# Mutating a minibinder against a Rhodococcus luciferase domain-containing protein

The target is a luciferase domain-containing protein from an unclassified Rhodococcus, or possibly one domain of it.

Target sequence: MAPYPIPHRQTGDTAGPEGVAALSGLLESYASASEGRMYMARSRFERRGEALFVADDFRTTPVLRKSGGELVHVHSGDGSLHVVTDLSDAQAIIDAGWGELHPLAGRPLVGLPEPYVLLYSPRDKGDLRQISLIVDRVVRSALQRPS

Starting minibinder: NNDFYKSKAEIQQMAREIFQLGNMGSEEHRQEALRRAERLIEILRFQRKNFEEVARKVPDGLTRKEVEEFLEQAEILKEWVERQ

Folding the sequences together gives this model.
């Protein structure tokens, strides 16, 4: 459980090294289990760190094509994540207080996809479990969009 | 001033670089991102003020609507960098 019952972020919130490692390992496991539908590569949007990508042949939505396949990225410094979702999942994440929309999401100057969502760093094991469930939903949604 | 006569693609590249710097997580990168965001805004304000000349000289430049939209978005980008 987070230290607060509400979604408010505080200065210095971090997952710690164990949380970051757990989230990174989760992304790697999706890539490994995906039978080539997903892979890890350097983030297109941040230049540092690795992100989970949907392979080119499986980018069935305009959002995934605009992101170049980039789906989930873990920030190594604090364990926050960026996720590319559909609109309904983005709304659910934001309404539940687990994240916020990037203010330039969908705007052509930087060219970020819409939605482009920051997931807040998990502050404890309860947060980590919840964030992991959100990531799992994002991954499952990305691979189960029928043509 | 050739520095002000940037194409749409060059302006977008500047903005992407500012975004990348803002994501680096250090104060030094944040300050550099801020300096570049101010420069980007200055360039866009110049292009707004001098639109006809810029449009004539830059074949792949912004439309008048895009200059207004990109200026708004550059201000948002700067504010985002400030909060990093």
């Amino acid at each position: 459980m987070a230290p607060y019952p509400i979604p408010h972020r505080q200065t210095g919130d971090t997952a710690g090294p164990e949380g970051v490692a757990a989230l990174s390992g989760l992304l790697e496991s999706y890539a490994s289990a995906s039978e080539g539908r997903m892979y890890m590569a350097r983030s297109r949007f941040e230049r540092r760190g690795e992100a989970l990508f949907v392979a080119d042949d499986f980018r069935t939505t305009p959002v995934l094509r605009k992101s170049g396949g980039e789906l989930v990225h873990v920030h190594s410094g604090d364990g926050s994540l960026h996720v590319v979702t559909d609109l309904s999942d983005a709304q659910a994440i934001i309404d539940a207080g687990w994240g916020e929309l990037h203010p330039l999401a969908g705007r052509p100057l930087v060219g970020l996809p819409e939605p482009y969502v920051l997931l807040y760093s998990p502050r404890d094991k309860g947060d980590l479990r919840q964030i992991s469930l959100i990531v799992d939903r994002v991954v499952r949604s990305a691979l189960q969009r029928p043509s | 001033n050739n520095d002000f006569y940037k194409s749409k693609a060059e302006i977008q590249q500047m903005a992407r670089e500012i975004f990348q710097l803002g994501n680096m997580g250090s104060e030094e990168h944040r300050q550099e991102a801020l300096r570049r965001a101010e420069r980007l805004i200055e360039i866009l304000r110049f292009q707004r003020k001098n639109f006809e000349e810029v449009a004539r000289k830059v074949p792949d430049g912004l439309t008048r609507k895009e200059v207004e939209e990109f200026l708004e978005q550059a201000e948002i980008l700067k504010e985002w960098v400030e909060r990093q």

None of these binders has been made or tested, so every structure and outcome is a prediction.

## The helices facing the target's Pro103 to Val110 loop

The first mutant combines p.Ala15Ile in the binder's helix 1 with p.Ile76Phe in helix 3, and is far less likely to bind, by the model. In the starting design, Ala15 rests against target Leu109, and Ile76 against target Pro103 and Leu104. Both mutations add bulk, but the mutant cannot be placed reliably, so neither can be singled out. The starting design remains the parent, the best design so far and the basis of the next mutant.

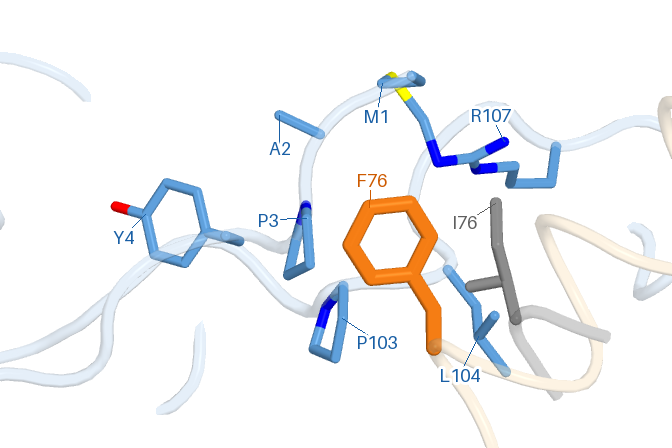
The p.Ile76Phe mutation near target Pro103, Leu104 and Arg107, with the old side chain gray, the new one orange and target residues blue. Throughout, dashed lines are the polar contacts of just the one model drawn; the description keeps to bonds found in a majority of the models.

Pairing p.Ala15Asn with p.Arg16Trp makes the modelled interaction much weaker. The parent's Ala15 and Arg16 lie against target Leu109 and Val110, respectively, while the mutant has no dependable pose. Both mutants so far enlarge residue 15, which hints that room there is limited.

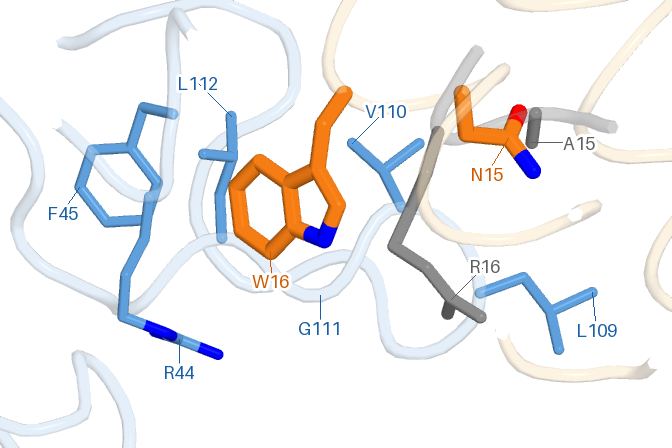
The p.Arg16Trp and p.Ala15Asn mutations beside target Arg44, Phe45, Leu109 and Val110.

With p.Ile76Tyr, predicted binding is about the same, and the parent stays. Tyrosine keeps the contacts with target Pro103 and Leu104 and reaches Arg107. Elsewhere, gains and losses may cancel: binder Phe19 and Trp80 pick up target Leu104, for example, while binder Leu77 loses it. An aromatic ring appears tolerable at 76.

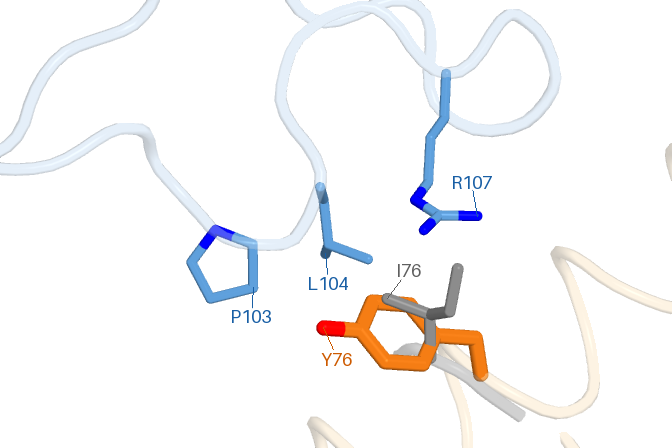
The p.Ile76Tyr mutation with target Pro103, Leu104 and Arg107.

The helix 3 pair p.Ile76Leu and p.Leu77His is roughly level with the parent by the score, and is not kept. Leu76 only grazes the target loop, and His77 retains target Leu104 but loses Val110. New contacts may compensate, including a salt bridge between binder Arg83 and target Glu100.

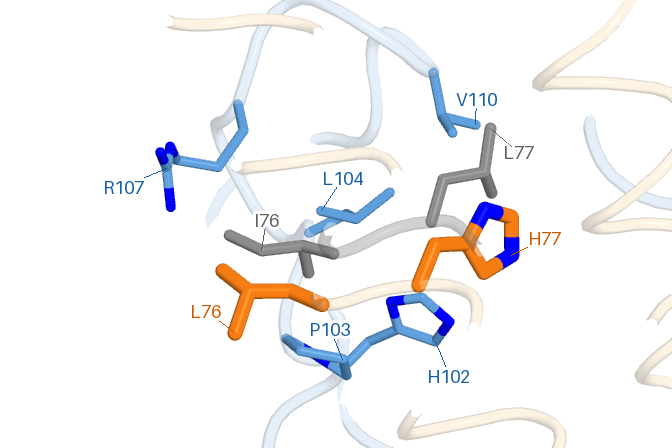
The p.Leu77His and p.Ile76Leu mutations near target Pro103, Leu104 and Val110.

A mutant carrying p.Ala15Glu and p.Gln20Met is expected to be a much weaker binder. In the parent, Ala15 touches target Leu109 and Gln20 touches target Arg47. Pressing a charged glutamate against a leucine could be costly, but there is no trustworthy mutant complex in which to check this.

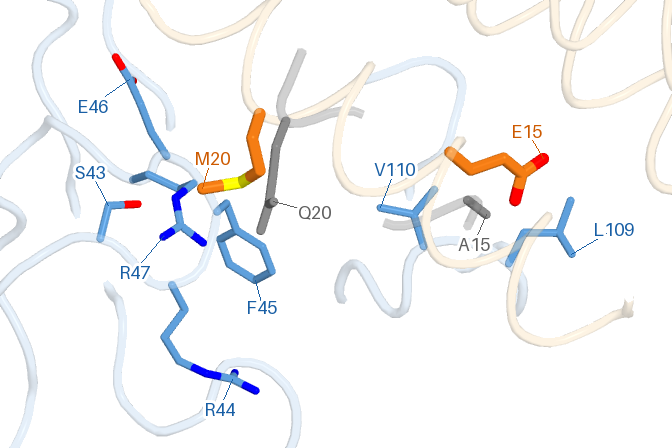
The p.Gln20Met and p.Ala15Glu mutations with target Glu46, Arg47 and Leu109.

The single mutation p.Ile76Lys is inferior by the score. Where isoleucine sits against target Pro103 and Leu104, lysine only brushes Leu104 and Arg107. Leucine's similarly light contact was tolerated alongside another mutation, so lysine's positive charge near Arg107 may matter as well as the lost packing.

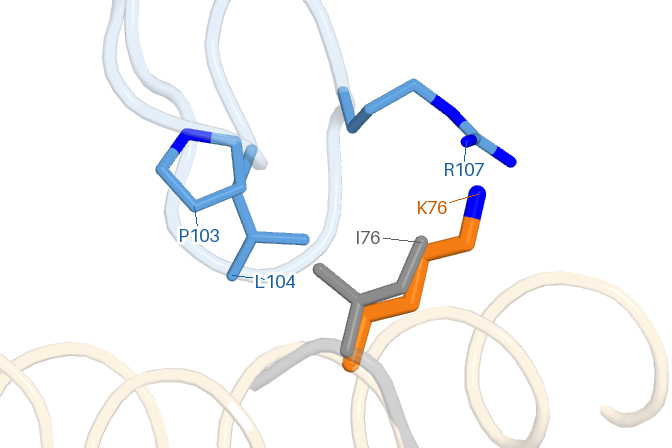
The p.Ile76Lys mutation beside target Pro103, Leu104 and Arg107.

When p.Ala15Ile is joined by p.Leu77Tyr, the modelled interaction gets far weaker. The parent's Leu77 lies against target Leu104 and Val110, where tyrosine might be too large, but no reliable pose emerges. Suspicion again falls on replacing the small Ala15.

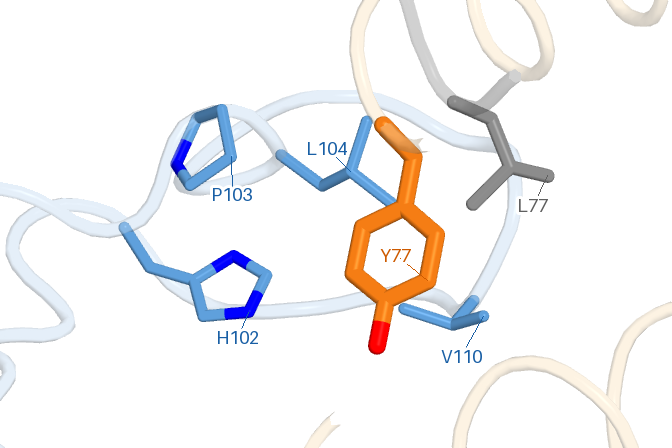
The p.Leu77Tyr mutation near target His102, Leu104 and Val110.

## Around target Glu46, His102 and Leu109

The mutant with p.Phe19Tyr and p.Lys57Ala is more likely to bind, by the model, and becomes the parent. On helix 1, Phe19 nestles among target Phe45, His102, Val110 and Leu112. Tyrosine preserves most of that packing, and its hydroxyl, able to both donate and accept, hydrogen-bonds to target Glu46 and His102. Residue 57 on helix 2 has no lasting target contact before or after, so Tyr19 is the likelier cause, although it is not tested alone.

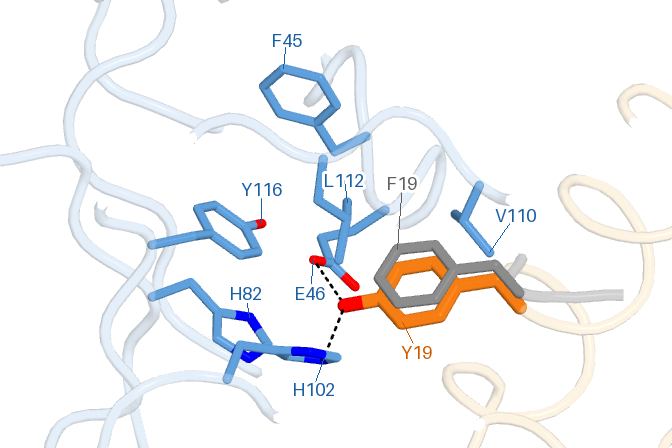
The p.Phe19Tyr mutation among target Phe45, Glu46, His102 and Leu112.

Next, p.Gln73Asn on helix 3 is superior by the score and is carried forward. The shorter amide keeps the hydrogen bond to the backbone of target Leu109 and still touches Arg107 and Leu109. It gives up target Pro108, which binder Glu69 now meets. These small exchanges do not clearly explain the gain.

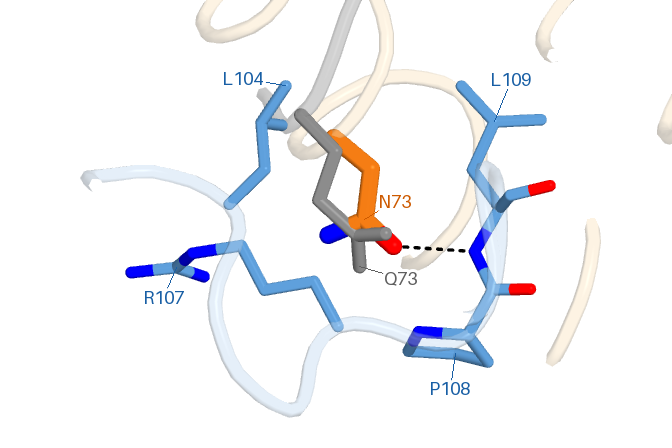
The p.Gln73Asn mutation with target Arg107, Pro108 and Leu109.

Together, p.Tyr19Gln and p.Arg83Gln weaken the modelled interaction. Gln19 still touches and hydrogen-bonds to target His102, but loses the bond to Glu46 and the ring's broad hydrophobic packing. Binder residue 83 makes no persistent target contact in either form, so losing the tyrosine is the probable cause.

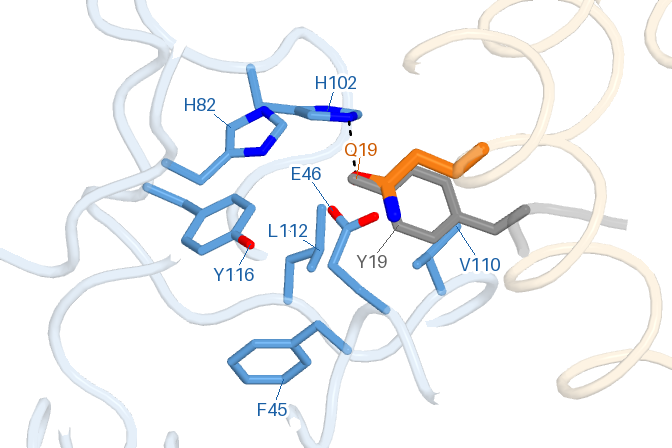
The p.Tyr19Gln mutation among target Phe45, Glu46, His102 and Val110.

Combining p.Asn23Ser with the reversion p.Asn73Gln gives what is expected to be a stronger binder, and this is the new parent. On helix 1, Ser23 rests against target Glu46, to which Asn23 was hydrogen-bonded. Gln73 regains target Pro108, and binder Glu72 forms a salt bridge with target Arg107. Since glutamine at 73 was previously the less favored, serine may drive the gain, or the mutations may work jointly.

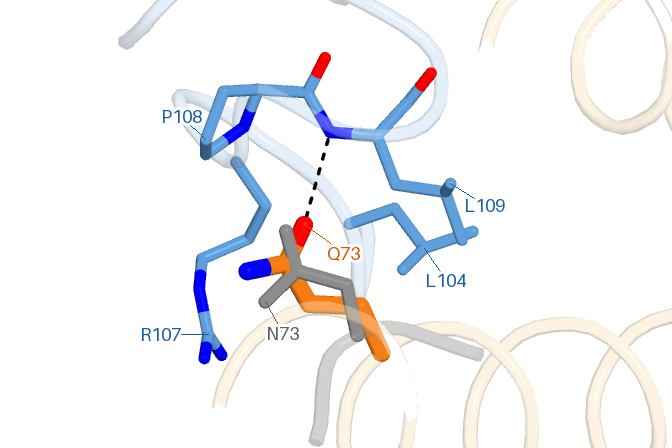
The p.Asn73Gln mutation beside target Arg107, Pro108 and Leu109.

On its own, p.Ala15Ile leaves the design far less likely to bind, by the model. Alanine's methyl group fits against target Leu109, whereas the isoleucine mutant finds no convincing placement. This mutation is therefore enough to do the damage. Isoleucine is chemically a good partner for leucine, so the likely problem is size: a branched side chain may hold helix 1 away from the loop.

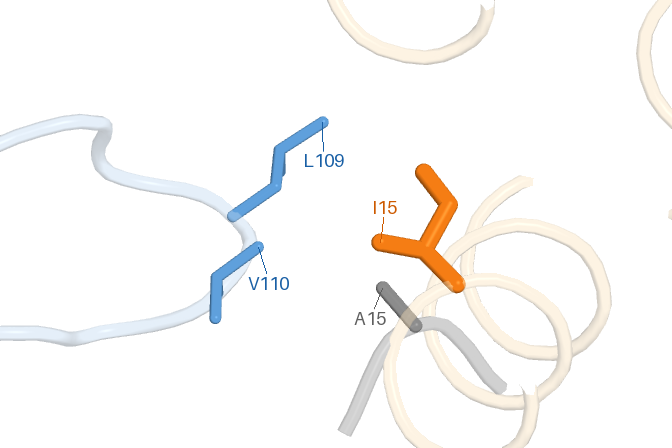
The p.Ala15Ile mutation next to target Leu109 and Val110.

The helix 3 mutations p.Phe70Trp and p.Leu77His are, as a pair, far inferior by the score. Both positions keep their target partners, Pro108 and Leu109 for residue 70 and Leu104 and Val110 for residue 77. Contacts shift elsewhere, however, and binder Glu72 loses its salt bridge. A larger ring or a polar histidine may fit this hydrophobic surface poorly, though the contacts hardly account for so large a drop.

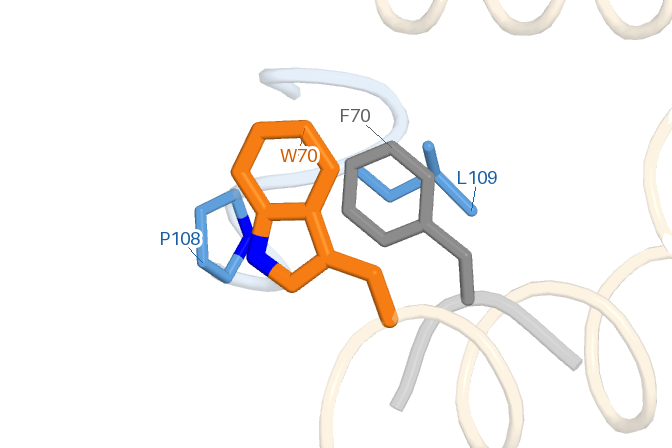
The p.Phe70Trp mutation with target Pro108 and Leu109.

## The target's Arg44 to Arg48 loop and the wider surface

With p.Ser23Asn and p.Met24Ala on helix 1, the modelled interaction gets weaker. Asn23 recovers its hydrogen bond to target Glu46, and Ala24 bonds through its backbone to target Arg48, but methionine's packing against that arginine is gone. Added hydrogen bonds need not pay, since they compete with water. Either mutation could be responsible.

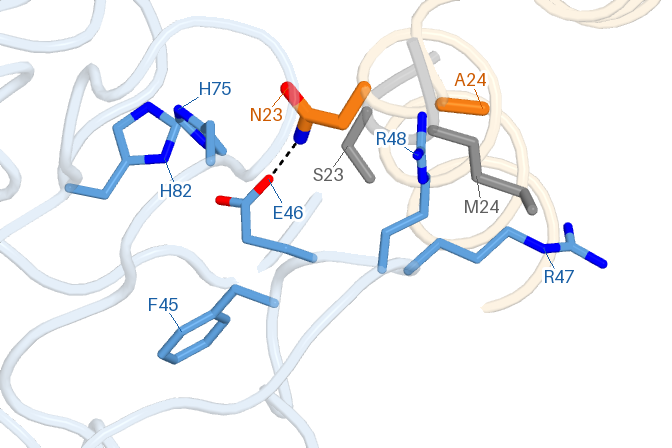
The p.Ser23Asn and p.Met24Ala mutations near target Glu46, Arg47 and Arg48.

The mutant bearing p.Arg16Ile and p.Tyr19Leu is expected to be a weaker binder. Ile16 touches target Val110 just as arginine does. Leu19, however, retains only target Leu112 and cannot form tyrosine's hydrogen bonds to Glu46 and His102. Hydrophobic character alone seems insufficient at 19, much as polarity alone did with glutamine.

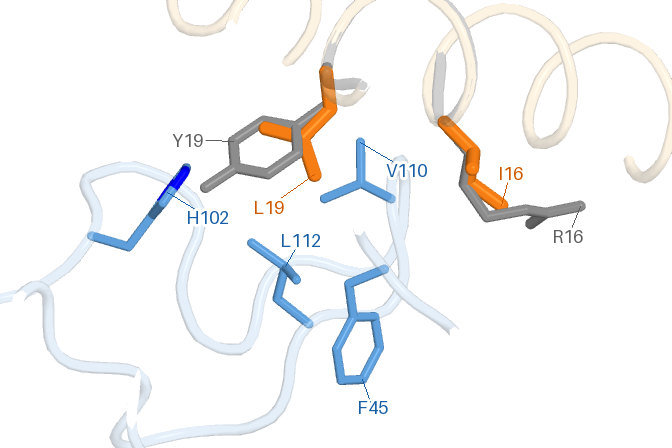
The p.Tyr19Leu and p.Arg16Ile mutations near target His102, Val110 and Leu112, with the old binder laid onto the new pose.

Introducing p.Ala15Leu with p.Gln20Tyr makes binding much less likely, by the model. The parent's Gln20 lies along target Glu46 and Arg47, but the mutant's position is too uncertain to say what tyrosine does there. Leucine at 15 fits the pattern of isoleucine, asparagine and glutamate, all plausibly too large beside target Leu109.

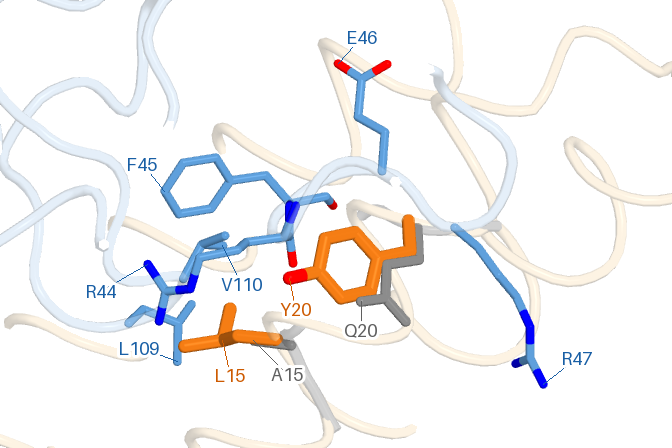
The p.Gln20Tyr and p.Ala15Leu mutations near target Glu46, Arg47 and Leu109, with the mutant laid onto the parent's pose.

By the score, the combination of p.Ser23Tyr and p.Ile76Met is far inferior. Tyr23 keeps target Glu46 and reaches His75 and His82, while Met76 trades target Pro103 for Arg107. Meanwhile, binder Tyr19 loses its hold on Glu46, and binder Glu72 its salt bridge. The new side chains may be displacing more useful interactions, though their shares cannot be separated.

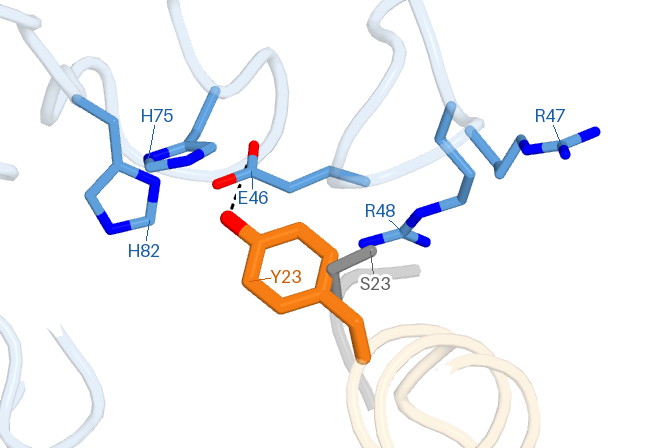
The p.Ser23Tyr mutation with target Glu46, His75 and His82.

The charge reversal p.Arg45Glu on the binder's helix 2 leaves the modelled interaction essentially unchanged, and is not kept. Neither side chain engages the target steadily, which probably explains why the charge matters so little.

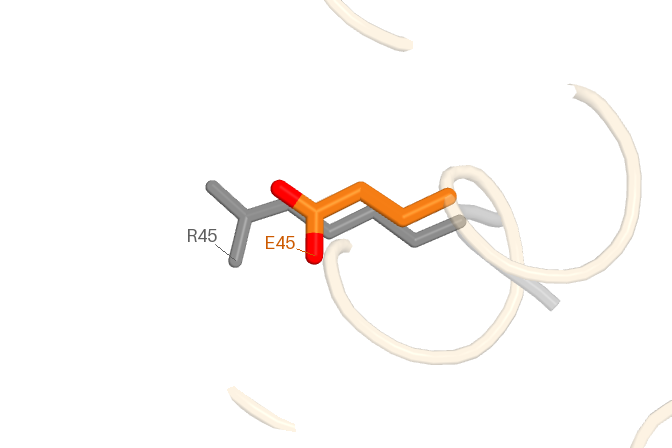
The p.Arg45Glu mutation, with no target residue close enough to be drawn.

A mutant with p.Arg16Tyr and p.Leu77Ile is less likely to bind, by the model. Tyr16 leaves target Val110 to hydrogen-bond with the backbone of Arg44, and binder Gln20 gains bonds to the same loop's backbone. Ile77 adds target Leu109 to its partners, while binder Trp80 loses target Pro103. The lost packing may outweigh these additions, but the contacts do not settle it.

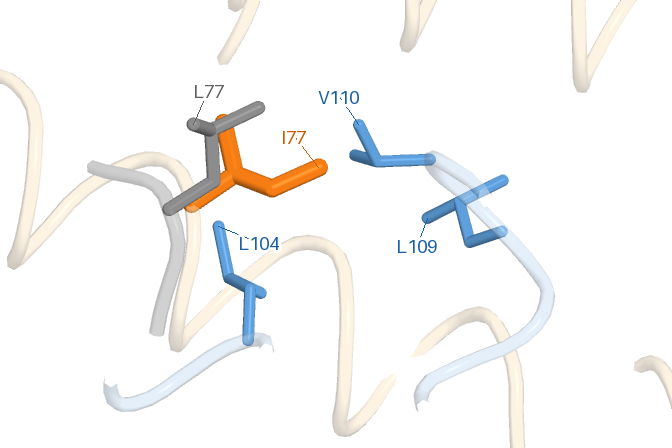
The p.Leu77Ile mutation beside target Leu104, Leu109 and Val110.

## The interface as a whole

The best design carries p.Phe19Tyr, p.Asn23Ser and p.Lys57Ala, with residue 73 back to glutamine. It is expected to be a far stronger binder than the starting design, and its interface is predicted with confidence.

Final sequence: NNDFYKSKAEIQQMAREIYQLGSMGSEEHRQEALRRAERLIEILRFQRKNFEEVARAVPDGLTRKEVEEFLEQAEILKEWVERQ

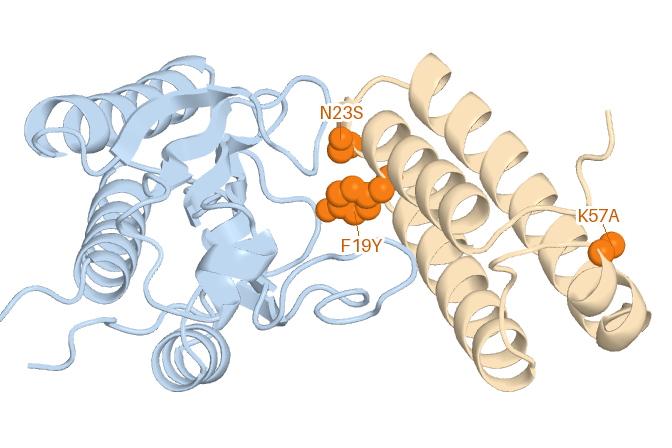
The final complex, with the target pale blue, the binder pale orange and side chains that differ from the start as orange spheres.

On helix 1, the predictions favor a small alanine at 15 against target Leu109, and a tyrosine at 19 that combines ring packing with hydrogen bonds to target Glu46 and His102. They also lean toward a small serine at 23 beside target Glu46 and a methionine at 24 along target Arg48, although the evidence for 19, 23 and 24 comes from paired mutations.

On helix 3, the favored design covers the target's His102 to Val110 loop with hydrophobic Phe70, Ile76, Leu77 and Trp80. An amide at 73 bonds to the backbone of target Leu109, and Glu72 pairs with target Arg107. Position 76 has some latitude, accepting tyrosine without gain.

Above all, the predictions argue against enlarging residue 15. They also disfavor lysine at 76, removing the ring at 19, and adding bulk that wins new contacts at the expense of Tyr19's.